# An antibody on the strands of a lipocalin-like protein

The surface this antibody covers is made mostly of beta strands, with acidic side chains scattered among aromatic and aliphatic ones. It belongs to a lipocalin-like domain-containing protein from Pedobacter. Every structure and every effect on binding described here comes from calculation, with no experiment behind it.

Target sequence: MKKALLILFVAVASLTACKKDPEDKLQGRWNLTKAYFVESTNGTKTSEHNETYEKGDLYVVFDGNKISVYEDGELDDNGTFTATGNSITIKSNNGEEETNQLRWNSKKEFVITSEGTDVIGNTTYVYKSEMTFNKD

Starting antibody Fv: VH: EVQLVQSGAEVKKPGESLKISCKGSGYTVDQFYLGWVRQMPGKGLEWMGIINPKYSAARYSPSFQGQVTISADKSISTAYLQWSSLKASDTAMYYCARLFQFYPGFAFWGQGTLVTVSS VL: DIQMTQSPSSLSASVGDRVTITCRASQSRRGNPNWYQQKPGKAPKLLIYAVYRLASGVPSRFSGSGSGTDFTLTISSLQPEDFATYYCQQGRISKSTFGQGTKVEVK

In silico complex, binder last:
Amino acid sequence: MKKALLILFVAVASLTACKKDPEDKLQGRWNLTKAYFVESTNGTKTSEHNETYEKGDLYVVFDGNKISVYEDGELDDNGTFTATGNSITIKSNNGEEETNQLRWNSKKEFVITSEGTDVIGNTTYVYKSEMTFNKD
Amino acid sequence: EVQLVQSGAEVKKPGESLKISCKGSGYTVDQFYLGWVRQMPGKGLEWMGIINPKYSAARYSPSFQGQVTISADKSISTAYLQWSSLKASDTAMYYCARLFQFYPGFAFWGQGTLVTVSS
Amino acid sequence: DIQMTQSPSSLSASVGDRVTITCRASQSRRGNPNWYQQKPGKAPKLLIYAVYRLASGVPSRFSGSGSGTDFTLTISSLQPEDFATYYCQQGRISKSTFGQGTKVEVK
Repeated sequence: MKKALLILFVAVASLTACKKDPEDKLQGRWNLTKAYFVESTNGTKTSEHNETYEKGDLYVVFDGNKISVYEDGELDDNGTFTATGNSITIKSNNGEEETNQLRWNSKKEFVITSEGTDVIGNTTYVYKSEMTFNKD
Repeated sequence: EVQLVQSGAEVKKPGESLKISCKGSGYTVDQFYLGWVRQMPGKGLEWMGIINPKYSAARYSPSFQGQVTISADKSISTAYLQWSSLKASDTAMYYCARLFQFYPGFAFWGQGTLVTVSS
Repeated sequence: DIQMTQSPSSLSASVGDRVTITCRASQSRRGNPNWYQQKPGKAPKLLIYAVYRLASGVPSRFSGSGSGTDFTLTISSLQPEDFATYYCQQGRISKSTFGQGTKVEVK
């Protein structure tokens, strides 16, 4: 949950500015319903956990090319977005830009995945998340 | 190996401007958020805000929005905390700290910069 | 905004004691708290992140637990170097809050 718009460094090769089929599918309000987190240390999974959420706990609104993120009913962040069939790029109004993997489980369910790495001394930590959103 | 080195202590008068610095080394600076934490004399820690140095994109605690400016120059691996007009109530220790990867926790801390504002 | 309330605000203990510090978040869905130790005149030090994960170099006598709104830092057998002030912190990267602190003093 903590990293919906702060996801680091996933490169996505192409955006199609004139085609809006992926962006049209995203239109409307989507509730976060599940999050899955995995941590690995030096290539070995060291923890995983799932969180479940109720309608309204965290939701996103896609409106045209705009995205707004709400937590507990309060605006958390906003900006613009573009999407392909397998990625979403969000440009926050504060200047941050992130591209994340997007996959569709159905017309009413998509998943955002992210991965990050930190190296401290000789230890490599890998953090992965999958955040599942359902249409309101 | 990861180090955050802050500029030295400051003694200022009300109404003066100030910019203090935090230089990072031992890591790729534009890949990590850096935050500022205030500690008033004898008091607890206060989260002031963070910056993404890659985009110079700062976010502030509501208590500090409009009171300070957080900025960064990634070309010299340095973040800044700046006041346009200091008040006596700005007297405090100021820490910079690097976030732990993908968590809102501070894994590495600078040594602190003591700012004293008095007539 | 998440508010973090620590208890107690201070406690007196002897070397060897089991020490428990609690942190209560005002909202259960605002992330997983971290714990910091601060000694007089020093910068804070990360002890525990994501509720129960020990930071590198932190002794195993420190442990974290909890869920929902209630979280605990435990020192299983207090050592002389553990007399310090402890802070919990919770929130997300873009917005975070520290608890008010718990001072652990020599009895």

The prefixes H: and L: mark the binder's heavy and light chains, each numbered sequentially, while target residues have no prefix. Each trial edits the template, meaning the best design so far, and is compared with it.

## CDR-H2, CDR-H3 and the first two light-chain loops

Problem: Trial 1 combines H:Y55N in CDR-H2 with L:R29F in CDR-L1. What happens to predicted affinity?

Solution: It falls sharply, and the starting design remains the template. There, H:Tyr55 lies against Gly95, Glu96 and Glu97 and hydrogen-bonds to the Glu97 backbone, while L:Arg29 forms a salt bridge with Asp57. The variant cannot be placed reliably on the target, so its contacts are unknown. Losing the ring, the charge or both could be responsible.

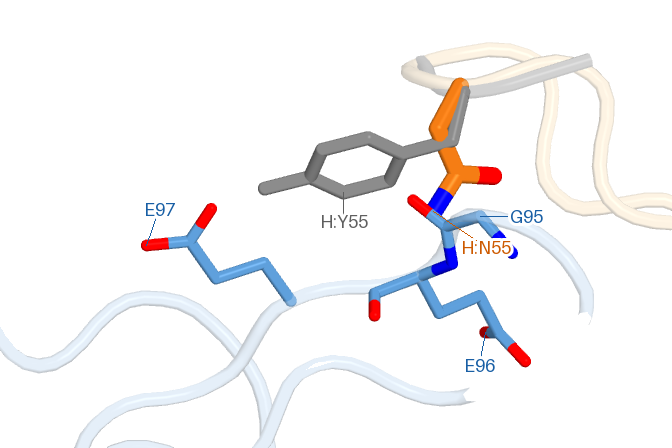
H:Y55N near Gly95, Glu96 and Glu97, with the variant laid onto the earlier pose; the old side chain is gray, the new one orange and target residues blue. Only one of the repeated predictions is pictured each time, with dashes for its possible hydrogen bonds; a bond that most other predictions lack is treated as absent in the text.

Problem: Trial 2 adds two methyl groups in CDR-H3 with H:A107V. Does so small an edit matter?

Solution: Predicted affinity rises, and the variant becomes the template. H:Ala107 makes no consistent contact, but valine reaches Ile120, which H:Phe108 already touches. The likely benefit is that more of this hydrophobic side chain is shielded from water.

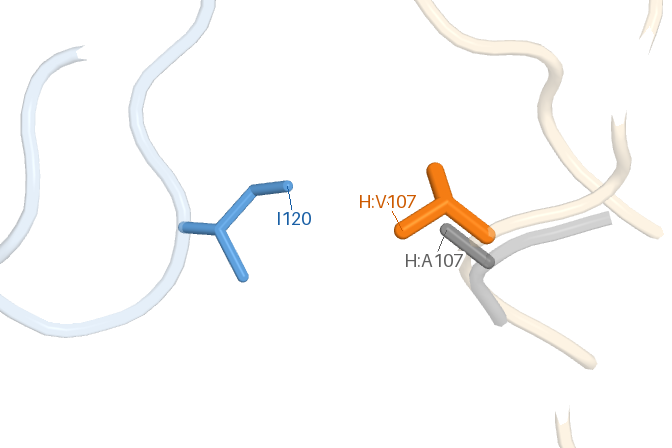
H:A107V beside Ile120.

Problem: How do L:N32R in CDR-L1 and L:A55L in CDR-L2 fare together in trial 3?

Solution: The pair outperforms the template in silico, and both edits are carried forward. L:Asn32 only grazes Met1 and Lys2, whereas arginine forms a salt bridge with Glu51. Leucine at L:55 rests on Ile120, where alanine has no lasting contact. The binder also shifts, bringing H:Phe100 against Asp118 and L:Tyr49 against Tyr125. Both new side chains suit their partners, but their shares of the gain cannot be separated.

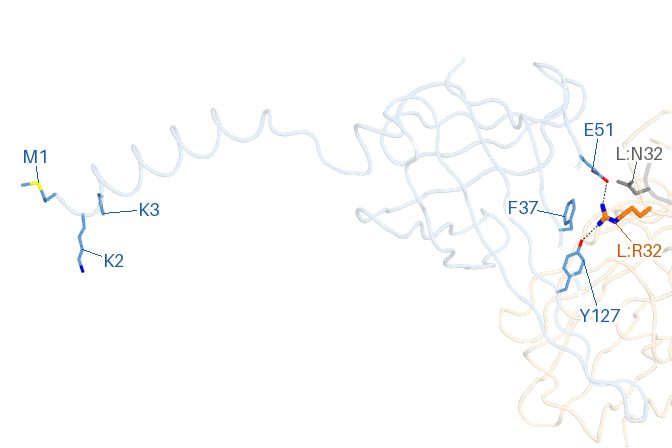
L:N32R with Met1, Lys2, Lys3, Phe37, Glu51 and Tyr127.

Problem: Trial 4 brings together H:Y55D, L:R30P in CDR-L1 and L:R53S in CDR-L2. Which way does the prediction move?

Solution: Predicted affinity falls steeply, so the template stays. Aspartate at H:55 hardly reaches Gly95 and Glu96, and neighboring H:Asn52 and H:Ala57 lose contacts with Glu96 and Asn94, respectively. Proline at L:30 exchanges arginine's contacts with Thr52 and Tyr53 for packing against Leu32, Tyr53 and Leu58. Serine at L:53 reduces a salt bridge with Glu39 to a hydrogen bond and lets go of Thr46 and Ser47. Removing two positive charges and adding a negative one probably suits this acidic surface poorly, though no edit is isolated.

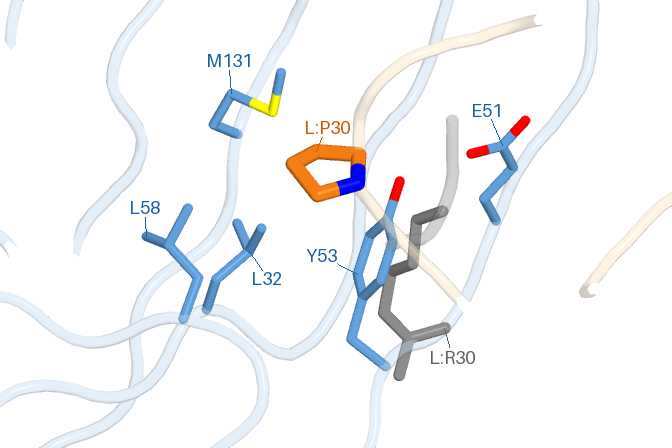
L:R30P among Leu32, Glu51, Tyr53, Leu58 and Met131, with the old binder laid onto the new pose.

## CDR-L2, CDR-H1 and CDR-L3

Problem: In trial 5, L:Y52T replaces a ring in CDR-L2 with a small polar side chain. What follows?

Solution: Predicted affinity is essentially unchanged, and the edit is not kept. L:Tyr52 merely brushes Ser47, and threonine finds no regular partner. A ring at the edge of the interface apparently has little to lose.

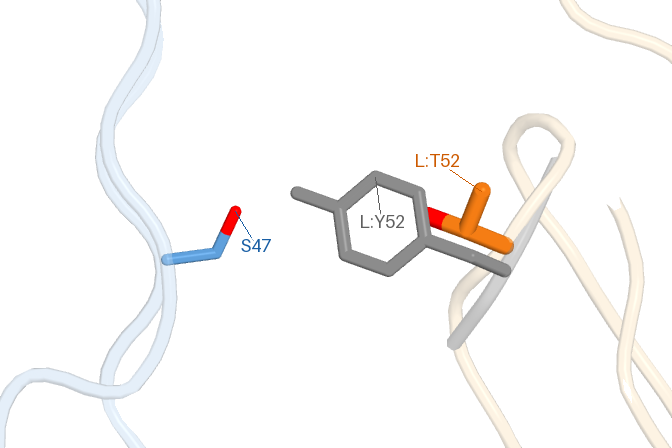
L:Y52T near Ser47.

Problem: What do H:F32L in CDR-H1 and L:S94D in CDR-L3 do in trial 6?

Solution: The variant underperforms by a wide margin in silico and is dropped. Leucine fails to reproduce the packing of H:Phe32 against Asp118. At L:94, a serine that skims Asp76 becomes a negative charge close to both Asp76 and Asp77. The binder shifts, and H:Arg98 loses its salt bridge with Asp118. Lost packing and charge repulsion are both plausible causes.

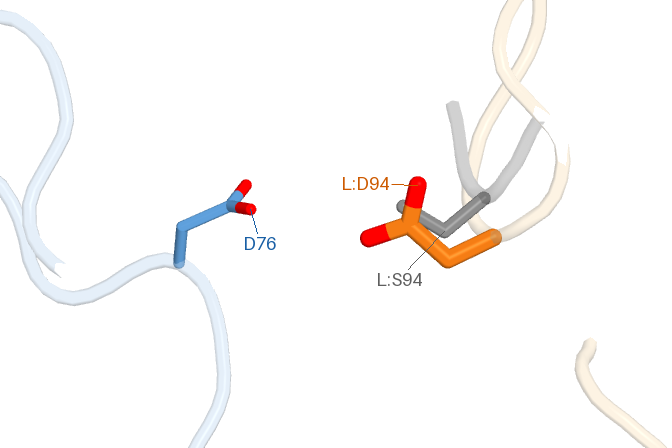
L:S94D next to Asp76.

Problem: Trial 7 introduces a charge into CDR-L2 with L:L55R. How does it compare?

Solution: It performs about like the template in silico, so leucine stays. Arginine also packs against Ile120, presumably using the hydrocarbon stretch of its side chain. This position seems to accept either residue as cover for the isoleucine.

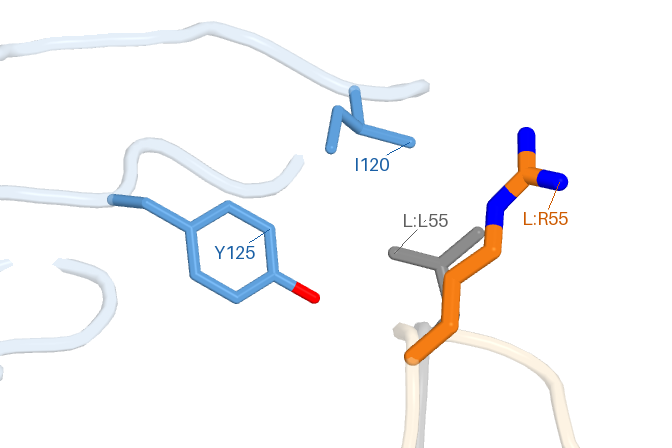
L:L55R with Ile120 and Tyr125.

## The heavy-chain loops and CDR-L3

Problem: Trial 8 swaps two aromatic residues for polar ones, with H:Y55S and, in CDR-H3, H:F102N. What is the result?

Solution: Predicted affinity falls a long way, and neither edit is kept. Serine makes only glancing contact with Gly95 and Glu96. Asparagine preserves the packing of H:Phe102 against Glu115 and Gly116 and adds a hydrogen bond to the Glu115 backbone. As the binder moves, H:Arg59 loses its salt bridge with Glu96 and L:Tyr49 leaves Glu39. The missing tyrosine is the likelier cause, since it recurs in trials 1 and 4, though always alongside other edits.

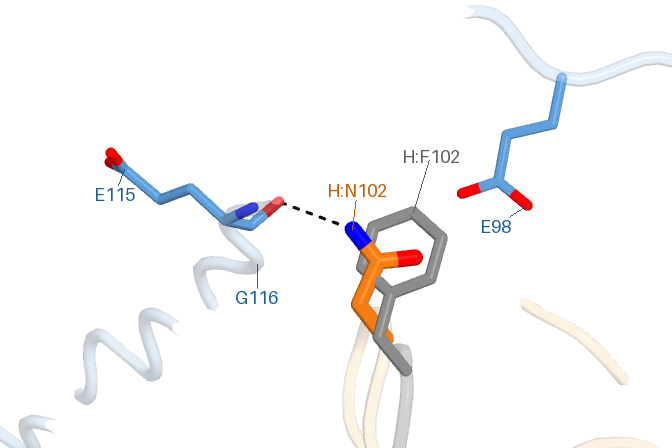
H:F102N with Glu98, Glu115 and Gly116.

Problem: Trial 9 makes one edit at the base of CDR-H3, H:R98H. How does histidine compare with arginine?

Solution: It underperforms heavily in silico, and arginine stays. H:Arg98 forms a salt bridge with Asp118, whereas histidine, shorter and mostly uncharged at neutral pH, makes no stable contact. The binder shifts, H:Phe32 comes off Asp118, and H:Gln101 loses its hydrogen bond to the Thr117 backbone. The salt bridge appears to hold this whole region in place.

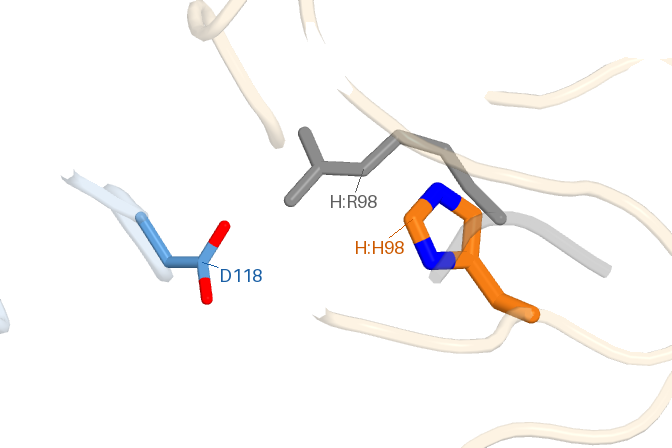
H:R98H near Asp118.

Problem: And what does H:Y33R, in CDR-H1, do in trial 10?

Solution: Predicted affinity holds level, leaving the template as it is. H:Tyr33 packs against Glu96 and hydrogen-bonds to it, while arginine offers a salt bridge instead. The exchange may be even because H:Arg59 already supplies Glu96 with a positive partner.

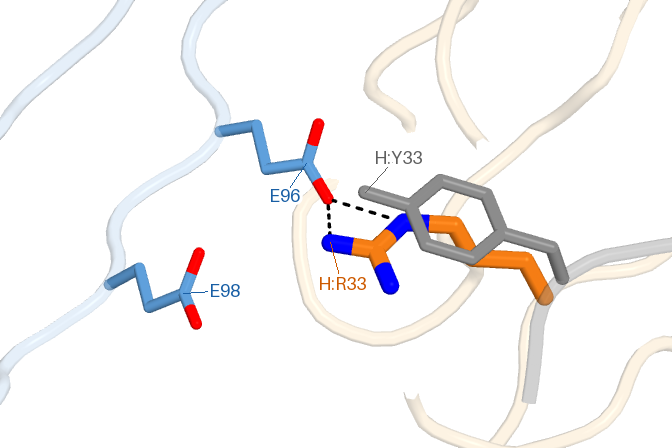
H:Y33R with Glu96 and Glu98.

Problem: Trial 11 joins H:F102G to two CDR-L3 edits, L:I93K and L:S94N. Where does this combination land?

Solution: Predicted affinity rises, and all three edits enter the template. Glycine gives up the packing against Glu115 and Gly116 and just grazes Tyr127, but nearby H:Gln101 gains contact with Asp118 and H:Phe100 with Tyr125. Neither isoleucine nor lysine at L:93 touches the target consistently. L:Asn94 packs against Asp76 and hydrogen-bonds to its side chain and backbone. Unlike the aspartate of trial 6, this neutral amide can donate hydrogen bonds without repelling the acid. That is a plausible source of the gain, but it is not tested alone.

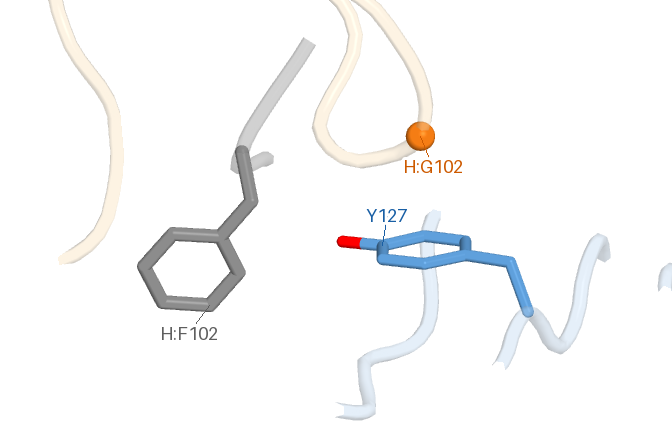
H:F102G near Tyr127, with the old binder laid onto the new pose.

## CDR-H2, CDR-H3 and CDR-L1

Problem: Trial 12 exchanges a tyrosine and an arginine within CDR-H2, through H:Y55R and H:R59Y. Does their placement matter?

Solution: The variant underperforms in silico and is set aside. Arginine at H:55 forms a salt bridge with Glu97 but lacks the ring's packing on Gly95 and Glu96. Tyrosine at H:59 lies against Asn94 and Glu96, giving up salt bridges with Asp77 and Glu96 and a hydrogen bond to Ser92. The loop's net charge is the same, so position seems to count.

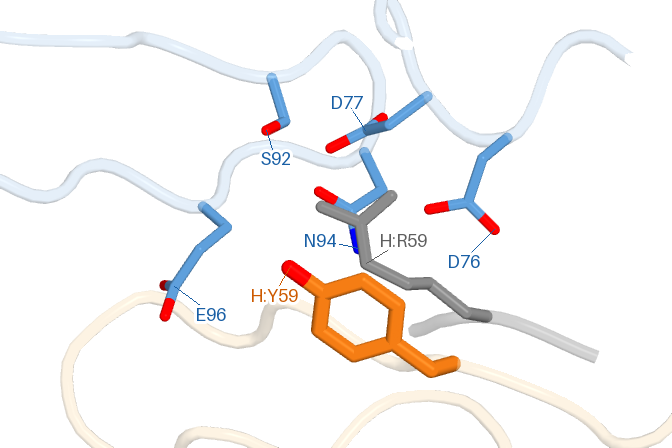
H:R59Y among Asp76, Asp77, Ser92, Asn94 and Glu96.

Problem: What comes of adding a positive charge to CDR-H3 with H:Q101K in trial 13?

Solution: Predicted affinity barely moves, and glutamine is retained. Both residues pack against Thr117, Asp118 and Tyr127 and hydrogen-bond to Asp118 through their own backbone, although a similar bond to Tyr127 disappears. Lysine forms no salt bridge, so its charge seems to go unused.

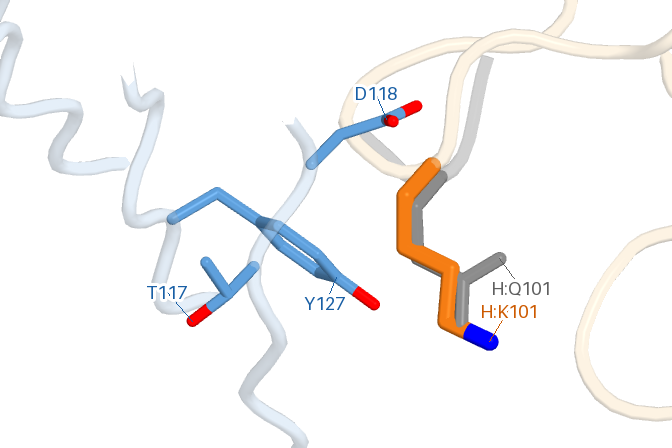
H:Q101K with Thr117, Asp118 and Tyr127.

Problem: Trial 14 repeats H:Q101K alongside H:A58P in CDR-H2 and L:G31Q in CDR-L1. Does the answer differ?

Solution: The variant again roughly matches the template in silico and is not adopted. Proline preserves the backbone hydrogen bond from H:58 to Asn94, and lysine this time keeps all of glutamine's contacts. L:Gly31 only skims Glu71, while glutamine hydrogen-bonds to Asp72, with no evident net benefit.

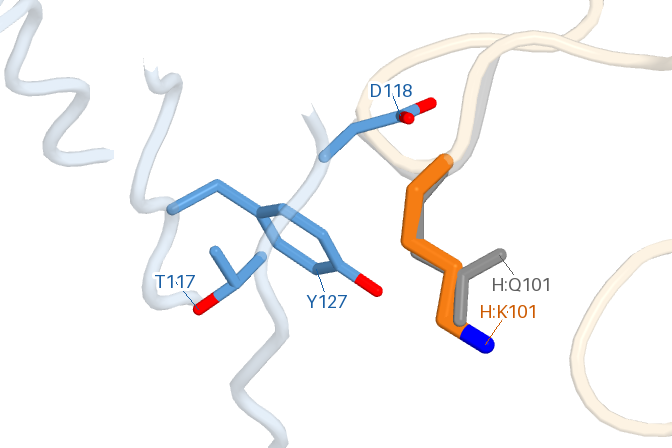
H:Q101K in the triple variant, with Thr117, Asp118 and Tyr127.

Problem: Trial 15 places a lysine in CDR-H2 with H:A57K. How does the prediction respond?

Solution: Predicted affinity falls, so alanine stays. H:Ala57 fits against both Asn94 and Glu96. Lysine keeps the Asn94 contact and adds a backbone hydrogen bond to it, but loses Glu96 and forms no salt bridge. A small side chain probably fits this spot better.

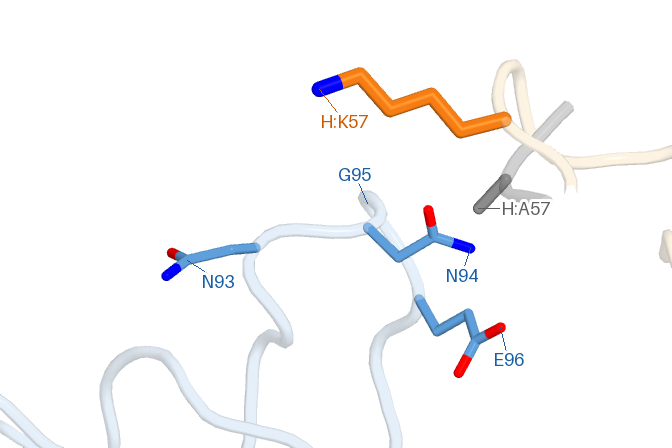
H:A57K with Asn93, Asn94, Gly95 and Glu96.

## CDR-H3, CDR-L2 and CDR-L1

Problem: Trial 16 introduces two aliphatic residues, with H:F108I in CDR-H3 and L:R53L. What is their joint effect?

Solution: There is no clear change in predicted affinity, and the template stands. Isoleucine takes over phenylalanine's packing against Ile120, though H:Phe100 and L:Leu55 lose theirs. Leucine at L:53 gives up hydrogen bonds to Ser47 and His49 and only brushes Glu39 and Ser47. The contacts do not explain why these losses cost so little.

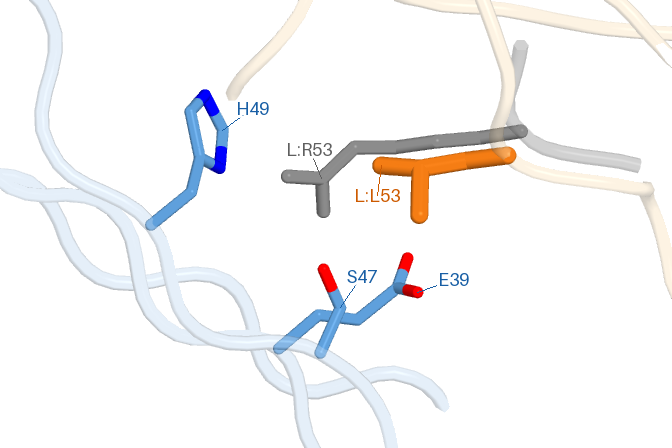
L:R53L with Glu39, Ser47 and His49.

Problem: What does L:G31Q do by itself in trial 17?

Solution: It ties with the template in silico, and glycine remains. Glutamine now scarcely reaches Asp72, and L:Arg92 loses its packing against Glu71. The hydrogen bond of trial 14 does not reappear, which suggests it is a marginal one.

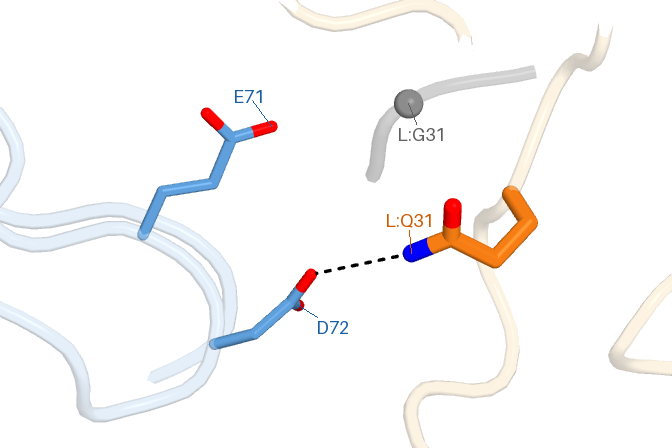
L:G31Q near Glu71 and Asp72.

## The whole interface

The best design overall is the template from trial 11, carrying H:F102G, H:A107V, L:N32R, L:A55L, L:I93K and L:S94N. It far outperforms the starting antibody in silico, and its interface is modelled with confidence.

Final sequence: VH: EVQLVQSGAEVKKPGESLKISCKGSGYTVDQFYLGWVRQMPGKGLEWMGIINPKYSAARYSPSFQGQVTISADKSISTAYLQWSSLKASDTAMYYCARLFQGYPGFVFWGQGTLVTVSS VL: DIQMTQSPSSLSASVGDRVTITCRASQSRRGRPNWYQQKPGKAPKLLIYAVYRLLSGVPSRFSGSGSGTDFTLTISSLQPEDFATYYCQQGRKNKSTFGQGTKVEVK

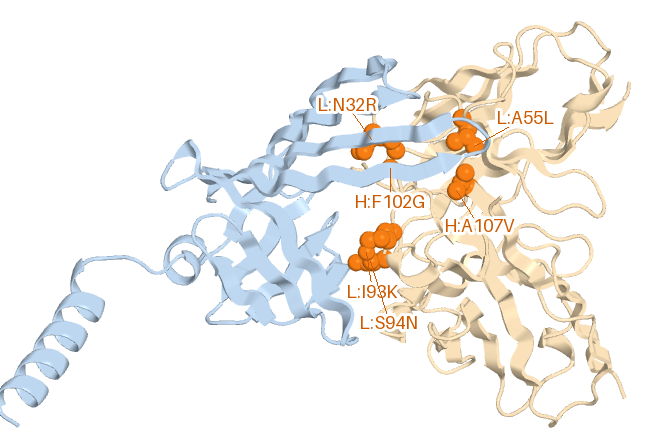
The final complex, with the target pale blue, the binder pale orange and side chains that differ from the start as orange spheres.

The predictions favor positive charges placed where they can pair with this target's acids. The clearest case is H:Arg98 at Asp118, with H:Phe32 packed alongside. Edits tested in combination also support H:Arg59 at Asp77 and Glu96, L:Arg32 at Glu51, and a neutral hydrogen-bond donor at L:94 facing Asp76. L:Arg29, L:Arg30 and L:Arg92 gather around Glu71, though their individual worth is unknown.

They also favor close packing in two places. Ile120 calls for hydrocarbon cover, with valine at H:107 and leucine or arginine at L:55. The stretch from Asn94 to Glu97 is best matched by tyrosine at H:55 and a small residue at H:57, with tyrosine or arginine at H:33.

The predictions argue against shortening H:Arg98, enlarging H:Ala57 to lysine and, less directly, replacing H:Tyr55 or putting acids opposite the target's own. Extra positive charge alone brings no predicted gain at H:33, H:101 or L:55, so a new charge appears to need both room and an acid that still lacks a partner.